# Reading a Binding Site: An Acidic Helix Beside an Exposed Phenylalanine

How does a small protein hold a surface that is greasy in one place and strongly negative in the next? That is the problem posed by this site on peptide chain release factor N(5)-glutamine methyltransferase from Amniota, an enzyme that modifies the factors ending protein synthesis. The target's I9, P10 and P12 offer nonpolar surface, and so does F202, in a loop beside C203. Between them runs a helix carrying E13, E15, E16 and E19, all acidic.

Target sequence: LKMAPPVFIPRPETEELVEWVLEEVAQKPRAVGAQGGPLILEVGCGSGAISLSLLSQLPQSRVIAVDKAGAAISLARENAQRLQLQDRIRIAPLDVTLEGSWAQLLPWGPMDLLVSNPPYVFHQDMAQLAPEIRSYEDPAALDGGEKGMDVIVHLLALAPRLLKDCGSLFLEVDPRHPELVGSWLQSRPGLSLELVAVRKDFCGRPRFLHIRRSGP

The binder is a 65-residue minibinder made of helices.

Starting binder sequence: LEGLTVEELYRRIRRLYRHPALRYYERYLRELEAAPPGDRPAVEAEWEQVLARMAEFYARKAARR

Computed backbone of the complex, before any changes:
């Protein structure tokens, strides 16, 4: 995959997230669907690394990939063409945090899976990022606000509208977020979302969430 | 993989996947430099475990290709 500043620097945690999604798909043949496989939405697609890895490893899947940054959209489209995957992915500019913008996704749904590596860095931690990350990453691609939750809560609020019954949302997060997300969801039972699992990265820190939409 | 130093584990991962290997090795070096001298053996031991998990993950990934 081609990477260019300021859009995305690849991280091994991204690979771990993809592996977990693949495990979930393998355990649920029904999620493959009668017409050829899961429909996946990625929010904040960057270079397309997550989406294109999933497409490559799930031959029957289709992906909708969105990002607010025009540079990300251009790069993801270039990468999809290089891998000859462009006919199974729709790549579109979209900022899910803007009021009403996510309605554009409704005609394409409902989705089997949502996946995102959102900006989750706590604002106060931005100055302490590794120099390589600070030098190459757009701050807006990293900064998740005071508690790193700004984009995460938008995704959580949207998920019930975008996912099928029993559909899943997978997120990369900060180690402090599992408690924050758990509490946030418990205070909003009407969303019908459950935090079903937390997975650790190579450093042994909680970094990935699996959230499922309950059926009615 | 037991008994390998962080440097040896880094070299194993790098042969398969250069970018993840370098990124994690650089984090290790920064944490080691920042640690008080008395804490450095514990940092090394922790990072041996981290890179061993990475080496296993990336070996499995490479075998699927």
């Amino acid at each position: 995959l081609k990477m260019a500043p300021p859009v995305f620097i690849p991280r091994p945690e991204t690979e771990e997230l993809v592996e977990w999604v693949l495990e979930e798909v393998a355990q649920k043949p029904r999620a493959v669907g009668a017409q050829g496989g899961p429909l996946i939405l990625e929010v904040g697609c960057g270079s397309g690394a997550i989406s294109l890895s999933l497409l490559s490893q799930l031959p029957q899947s289709r992906v909708i990939a969105v990002d607010k940054a025009g540079a990300a959209i251009s790069l993801a489209r270039e990468n999809a063409q290089r891998l000859q995957l462009q006919d199974r992915i729709r790549i579109a500019p979209l900022d899910v945090t803007l009021e009403g913008s996510w309605a554009q996704l409704l005609p394409w749904g409902p989705m089997d899976l949502l996946v995102s590596n959102p900006p989750y860095v706590f604002h106060q931690d931005m100055a302490q990022l590794a120099p390589e990350i600070r030098s190459y990453e757009d701050p807006a691609a990293l900064d998740g606000g005071e508690k790193g939750m700004d984009v995460i809560v938008h995704l959580l609020a949207l998920a019930p509208r975008l996912l099928k019954d029993c559909g899943s949302l997978f997120l990369e997060v900060d180690p402090r977020h599992p408690e924050l997300v758990g509490s946030w969801l418990q205070s909003r039972p009407g969303l019908s979302l459950e935090l079903v699992a937390v997975r650790k990265d190579f450093c042994g820190r909680p970094r990935f969430l699996h959230i499922r939409r309950s059926g009615p | 993989l037991e008994g390998l130093t962080v440097e040896e584990l880094y070299r194993r991962i790098r042969r398969l996947y250069r970018h993840p290997a370098l990124r994690y090795y650089e984090r290790y070096l920064r944490e080691l430099e920042a640690a008080p001298p008395g804490d450095r053996p514990a940092v090394e031991a922790e990072w041996e475990q981290v890179l061993a998990r990475m080496a296993e993950f990336y070996a499995r990934k490479a075998a699927r290709r």

In the starting model, binder helix 2 brings H19 to I9, P20 to P12, Y24 to P12, F202 and E13, and R27 to E13. Binder helix 3 brings V50, R53, M54, F57 and Y58 to the F202 region, with F57 and Y58 also reaching the acidic helix, and R64 pairs with E19.

Every structure and every outcome here is computed by a prediction model; nothing has been tested in a laboratory. Each mutant is compared with the running best, which is at first the starting design. A mutant predicted to be better becomes the new running best; otherwise its mutations are dropped.

## Mutant 1: H19->Y and Y24->R

Would the mutant with H19->Y and Y24->R be a stronger or a weaker candidate for binding the target?

Much weaker, the model predicts, so the running best stays as it is. Both positions lie on binder helix 2. H19 packs against the target's I9, while Y24 rests on P12 and F202 and hydrogen-bonds to E13. In the mutant, the model finds no placement it trusts, so no new contacts can be read. Replacing Y24 removes an aromatic ring from a nonpolar patch, which may contribute, but the two mutations cannot be separated.

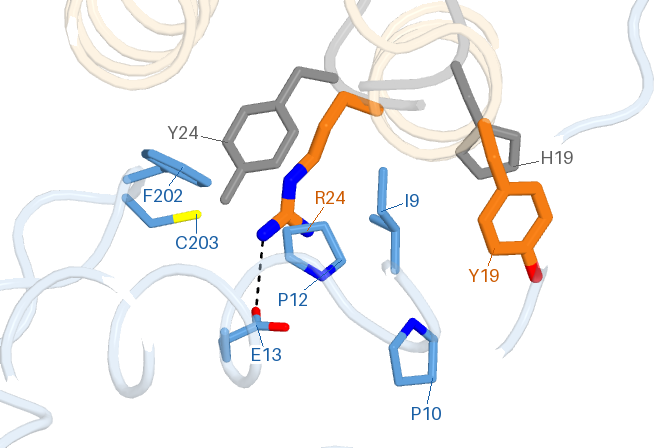
Close-up of H19->Y and Y24->R near target residues I9, P10, P12, E13, F202 and C203, with the old side chains gray, the new ones orange and the target blue. In every panel, a dashed line is a polar contact in that particular model; a bond that most other predictions lack is treated as absent in the text.

## Mutant 2: Y17->R

Does Y17->R sacrifice binding strength?

No; predicted strength improves, and the mutant becomes the running best. Residue 17 sits in the binder's loop just before helix 2. The tyrosine makes no steady contact with the target, whereas the arginine forms a salt bridge with E15. Binder Y58 loses its packing on F202 in exchange. A positive side chain facing an acidic helix is a likely reason for the gain.

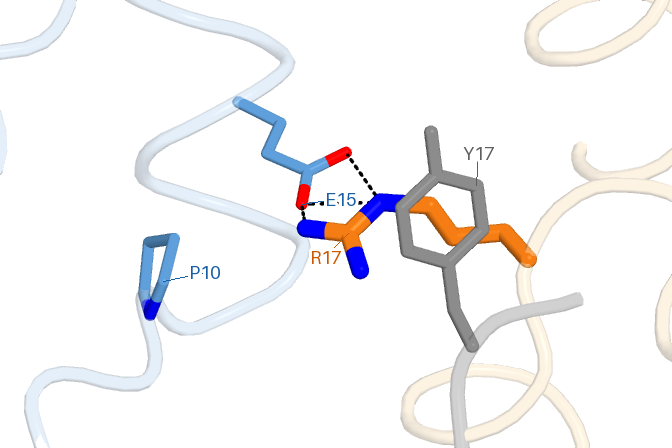
Close-up of Y17->R near target residues P10 and E15.

## Mutant 3: R17->M, R23->Q and K61->I

What do R17->M, R23->Q and K61->I together do to the binder's affinity for the target?

They lower it, by prediction, and the running best is kept. M17 loses the salt bridge to E15. On helix 3, K61 pairs with E19 in the running best, and I61 can only pack against that residue. On helix 2, Q23 makes just slight contact with P12 and E132. Y58 also loses its hydrogen bond to E15. Two charge pairings with the acidic helix disappear, which probably matters, though the share of each mutation is unknown.

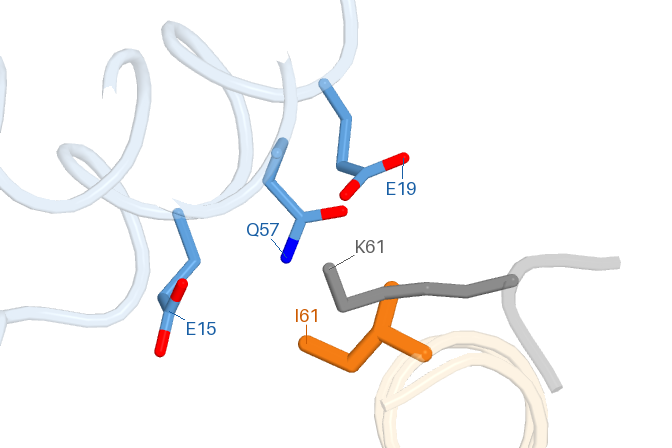
Close-up of K61->I near target residues E15, E19 and Q57.

## Mutant 4: R53->N

Can you say whether R53->N improves the affinity of this binder for the target?

It does not; affinity is predicted to drop, and R53 stays. This residue lies on binder helix 3, where its side chain hydrogen-bonds to the backbone of F202 and packs on the same residue. N53 is modelled making both kinds of contact, so the contact list does not explain the loss. Asparagine is shorter and uncharged, and either difference could be involved.

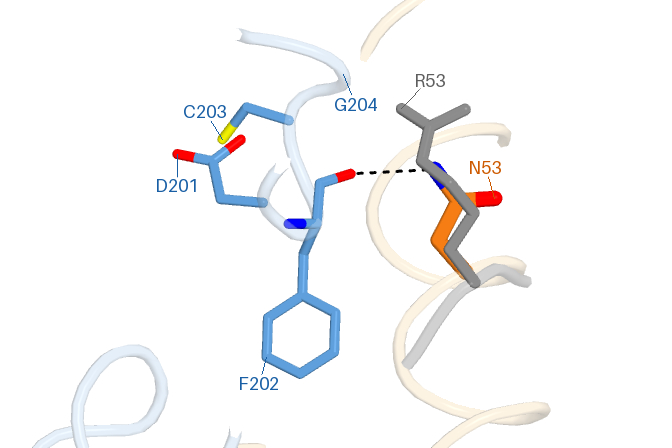
Close-up of R53->N near target residues D201, F202, C203 and G204.

## Mutant 5: V50->T

Would the V50->T mutant be a stronger or a weaker candidate?

Much weaker, according to the prediction, and V50 is retained. On helix 3, V50 packs against F202 and C203. With threonine there, the model gives no dependable pose, so the fate of those contacts is unknown. The two side chains are similar in size, but threonine carries a polar hydroxyl, which may suit this nonpolar contact less well.

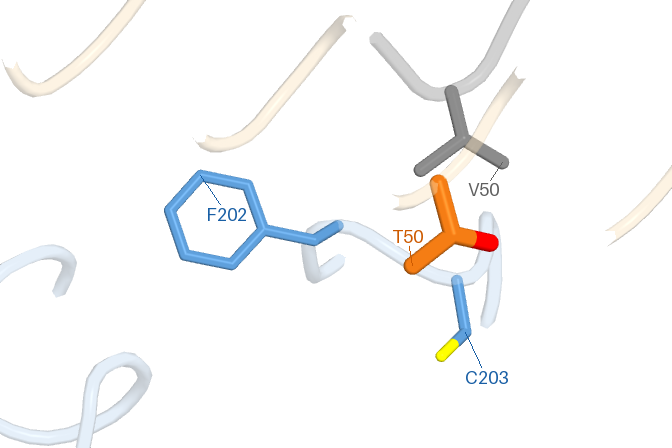
Close-up of V50->T near target residues F202 and C203.

## Mutant 6: L4->M

Does L4->M sacrifice binding strength?

No; predicted strength is preserved, with the mutant ranking about level, and the running best keeps L4. The residue is in a loop near the start of the binder and has no steady contact with the target, before or after. Swapping one nonpolar side chain for another away from the interface would be expected to change little.

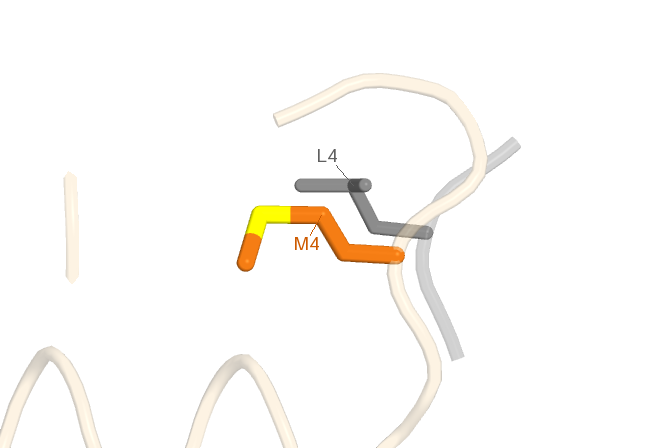
Close-up of L4->M, with no target residue close enough to be drawn.

## Mutant 7: P20->A, R23->N and F57->E

What happens to the binder's affinity when P20->A, R23->N and F57->E are made together?

It is predicted to fall sharply, and none of the three is carried forward. P20, on helix 2, packs on P12. R23, on the same helix, has no steady contact in the running best. F57, on helix 3, packs on E15, E16, E19 and F202. The mutant has no reliable pose to compare. Placing a negative glutamate among three target glutamates invites repulsion, a plausible cause, but the trial does not isolate it.

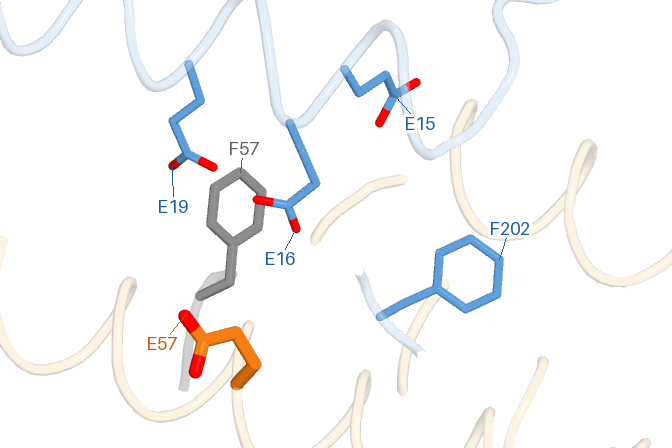
Close-up of F57->E near target residues E15, E16, E19 and F202.

## Mutant 8: R53->F

I'd be much obliged if you could tell me whether R53->F improves the affinity of this binder for the target.

It does not; a large drop is predicted, and R53 stays again. Phenylalanine might look like a natural partner for F202, but its side chain cannot replace the hydrogen bond that R53 makes to the F202 backbone. That loss may explain the result, although the model settles on no pose that would confirm it.

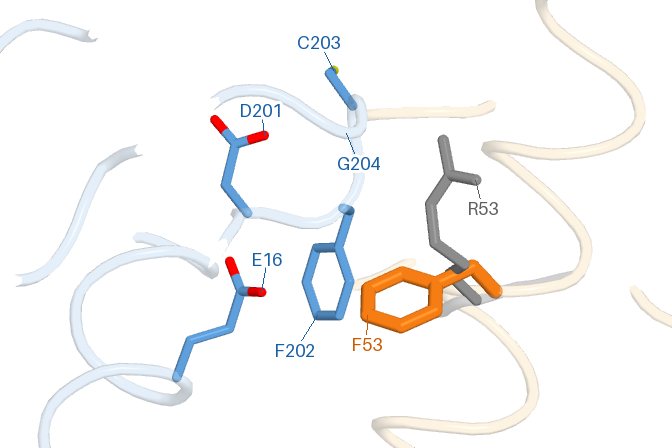
Close-up of R53->F, laid onto the earlier design's pose, near target residues E16, D201, F202, C203 and G204.

## Mutant 9: E8->Q and P20->A

Would the mutant carrying E8->Q and P20->A be a stronger or a weaker candidate?

Stronger, by prediction, and it becomes the running best with both mutations. Residue 8, on helix 1, has no steady target contact in either form. A20, on helix 2, still packs on P12 despite its smaller side chain. The salt bridge between binder R27 and target E13, present in the starting model, is listed as a gain here, which may help. Neither mutation can be credited alone.

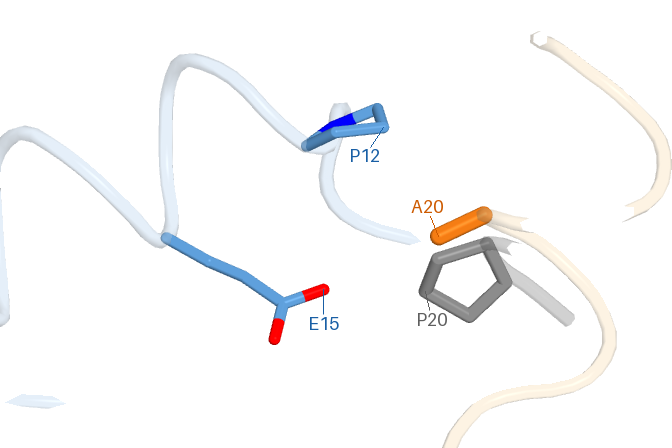
Close-up of P20->A near target residues P12 and E15.

## Mutant 10: R23->E, V50->T and R53->N

Do R23->E, V50->T and R53->N together sacrifice binding strength?

Yes, some predicted strength is lost, and the running best is unchanged. On helix 2, E23 still packs on P12 but brings a negative charge close to E13. On helix 3, T50 keeps its packing on F202 and C203, and N53 keeps its hydrogen bond to the F202 backbone and its packing there. The like charges are one possible cost; R53->N, already unfavorable alone, is another.

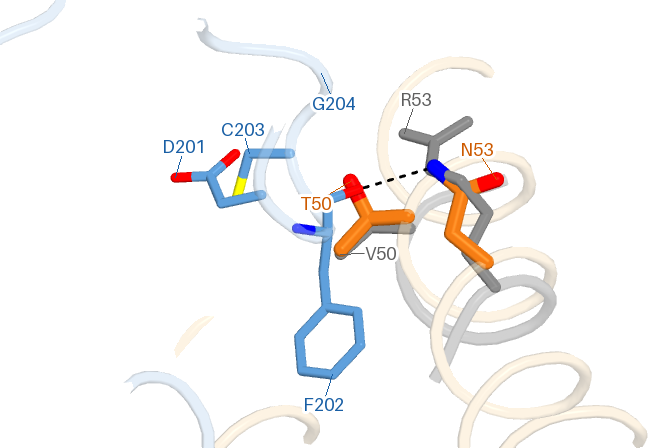
Close-up of V50->T and R53->N near target residues D201, F202, C203 and G204.

## Mutant 11: R53->H and R64->Y

What do R53->H and R64->Y do to the binder's affinity for the target?

Together they lower it greatly, the model predicts, and both arginines remain. R53 holds the F202 loop, and R64, near the end of helix 3, forms a salt bridge with E19. Tyrosine, being neutral, cannot form that salt bridge. This may be part of the loss, but the pose is too uncertain to show what either new side chain does.

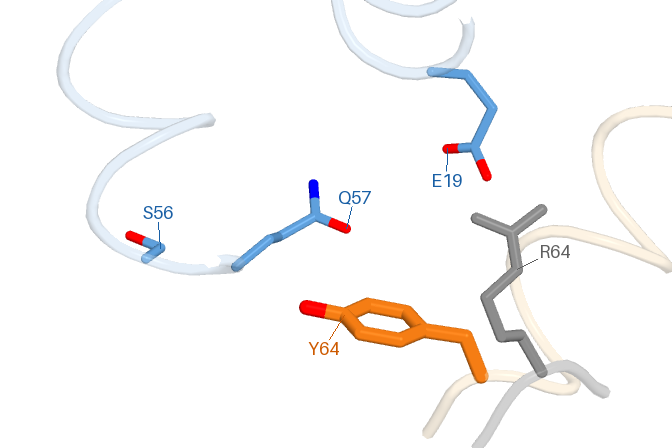
Close-up of R64->Y, laid onto the earlier design's pose, near target residues E19, S56 and Q57.

## Mutant 12: R53->N

R53->N returns, now in a background carrying E8->Q and P20->A. Does it improve the affinity this time?

No; affinity is again predicted to drop, and R53 is kept. As before, N53 retains the hydrogen bond to the F202 backbone and the packing on F202, so the listed contacts leave the loss unexplained. What the repeat adds is consistency: the preference for arginine over asparagine holds in both backgrounds.

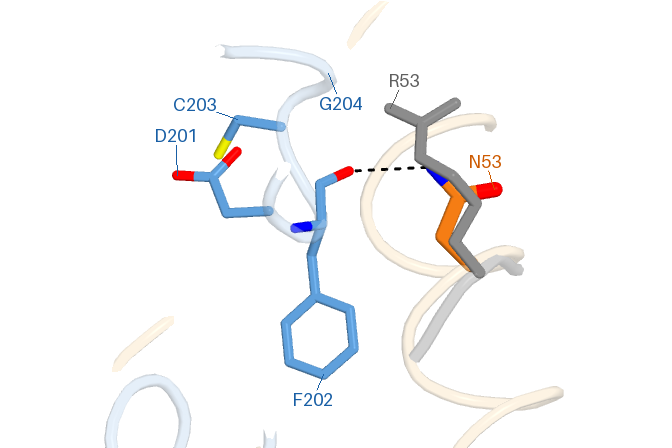
Close-up of R53->N near target residues D201, F202, C203 and G204.

## Mutant 13: R23->D, R53->I and F57->T

Would a mutant with R23->D, R53->I and F57->T be a stronger or a weaker candidate?

Much weaker, it is predicted, and all three mutations are dropped. R23 now packs on P12, R53 holds F202 by packing and a backbone hydrogen bond, and F57 covers E15, E16, E19 and F202. No trustworthy pose remains. Isoleucine cannot make R53's side-chain hydrogen bond, and threonine is much smaller than phenylalanine, so either change could contribute.

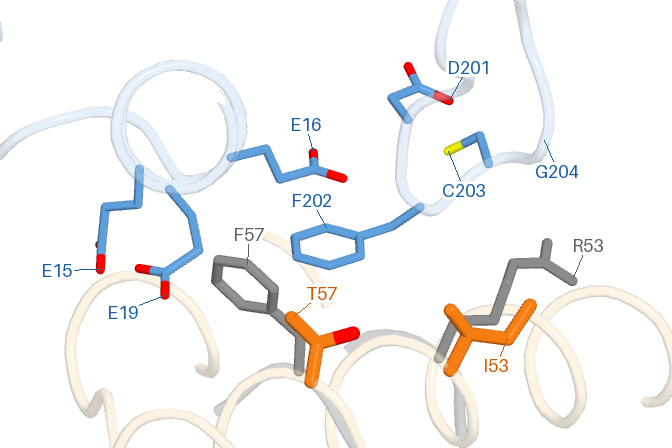
Close-up of R53->I and F57->T, laid onto the earlier design's pose, near target residues E15, E16, E19, D201, F202, C203 and G204.

## Mutant 14: V50->L, Y58->D and R64->N

Do V50->L, Y58->D and R64->N sacrifice binding strength?

Yes, a great deal of it by prediction, and the running best stands. All three lie on helix 3. V50 packs on F202 and C203, Y58 packs on and hydrogen-bonds to E15, and R64 pairs with E19. An aspartate facing E15 and the loss of R64's positive charge both run against the target's acidity. That is a reasonable inference, not a demonstration, since the pose is unreliable.

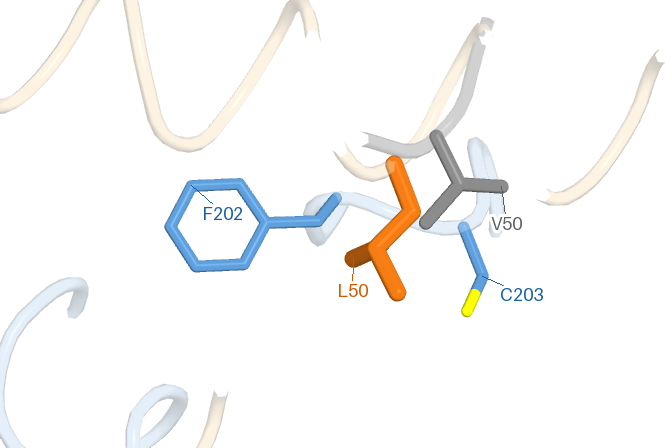
Close-up of V50->L, laid onto the earlier design's pose, near target residues F202 and C203.

## Mutant 15: I13->V, R23->E and E56->R

What do I13->V, R23->E and E56->R do to the binder's affinity?

They raise it, according to the prediction, and all three enter the running best. Residues 13, on helix 1, and 56, on helix 3, have no steady target contact before or after. E23 still packs on P12, though its charge sits near E13, an apparent drawback. Y58 regains packing on F202, which may help offset it. The contacts do not show which mutation is responsible.

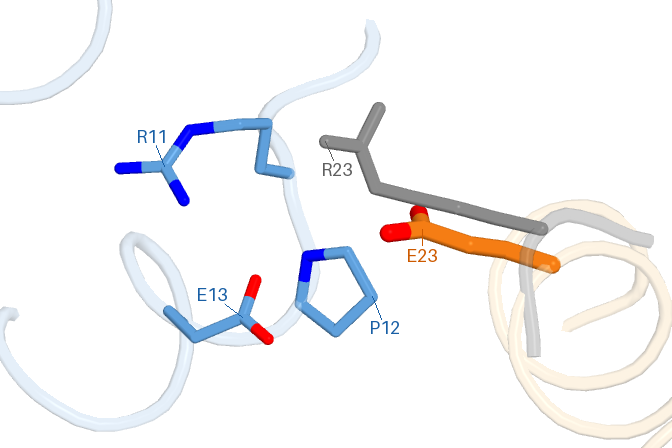
Close-up of R23->E near target residues R11, P12 and E13.

## Mutant 16: H19->Y and E23->I

Please say whether H19->Y with E23->I improves the affinity of this binder for the target.

It does not; affinity is predicted to drop steeply, and both mutations are discarded. H19 packs on I9 and hydrogen-bonds to the backbone of P10, and Y19 keeps no steady contact. I23 still packs on P12 and removes the like charge near E13, while K61 gains a salt bridge with E15. Those apparent benefits do not rescue the mutant, so losing H19's contacts is a likely contributor.

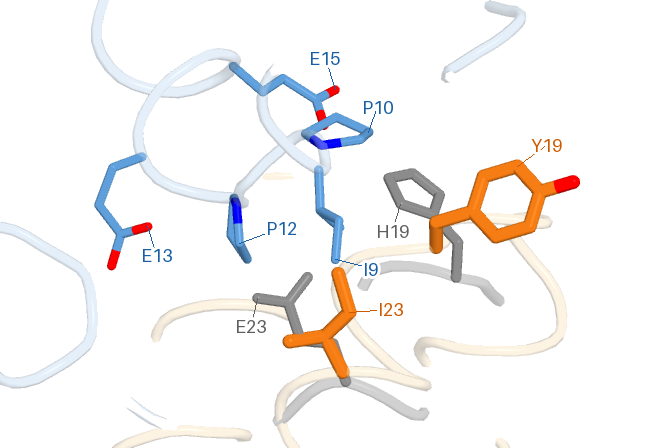
Close-up of H19->Y and E23->I near target residues I9, P10, P12, E13 and E15.

## Mutant 17: R27->I and F57->R

Would the mutant with R27->I and F57->R be a stronger or a weaker candidate?

Weaker, by prediction, and the running best is unchanged. On helix 2, I27 loses the salt bridge to E13. On helix 3, R57 gains one with E16 and still packs on F202, but F57's packing on E15, E16 and E19 is gone. Y58 also lets go of E15. New contacts from H19, W47 and K61 evidently do not compensate. Extra positive charge, then, does not guarantee a better predicted binder.

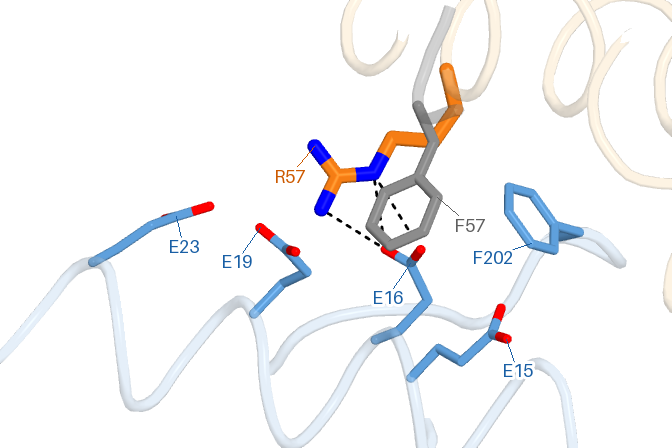
Close-up of F57->R near target residues E15, E16, E19, E23 and F202.

## The overall best

The best design is mutant 15, which combines Y17->R, E8->Q, P20->A, I13->V, R23->E and E56->R. It is predicted to be far better than the starting design, with a confidently modelled interface.

Final binder sequence: LEGLTVEQLYRRVRRLRRHAALEYYERYLRELEAAPPGDRPAVEAEWEQVLARMARFYARKAARR

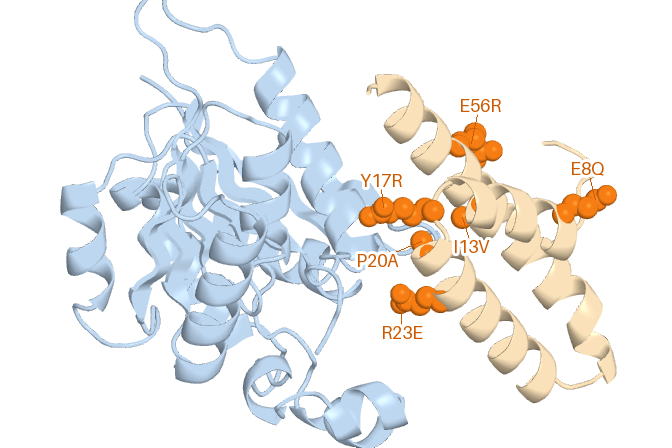
The whole final complex, with the target pale blue, the binder pale orange, and the side chains that differ from the start shown as orange spheres.

## What this target wants from a binder

The predictions favor a binder that treats the site as two neighboring surfaces. Around F202 and C203, they favor valine at 50 and arginine at 53. V50->T alone is strongly disfavored, though threonine kept its contacts in a later combination. At 53, asparagine loses twice on its own and phenylalanine loses badly; histidine and isoleucine appear only in losing combinations. M54 also packs on F202, but was never varied.

Along the acidic helix, positive side chains at 17, 27, 61 and 64 can pair with glutamates. The evidence is clearest for R17, whose introduction alone improved the prediction; the other three were changed only in company. Position 57 seems to want a large aromatic side chain: glutamate, threonine and arginine all appear in losing mutants, though never alone. Y58 bridges both surfaces, and its one replacement, aspartate, also came with other changes.

On helix 2, H19 and Y24 look worth keeping, with the same caution about combined mutations. Alanine is tolerated at 20. Position 23 is less clear: glutamate appears in both a losing and a winning combination, so its charge near E13 is not decisive.

What to avoid, then, is trading away R53, putting polar groups in V50's place without good reason, or removing positive charge that faces the glutamates. Positions without target contact, such as 4, may allow change, but they offer little explanation when a prediction shifts.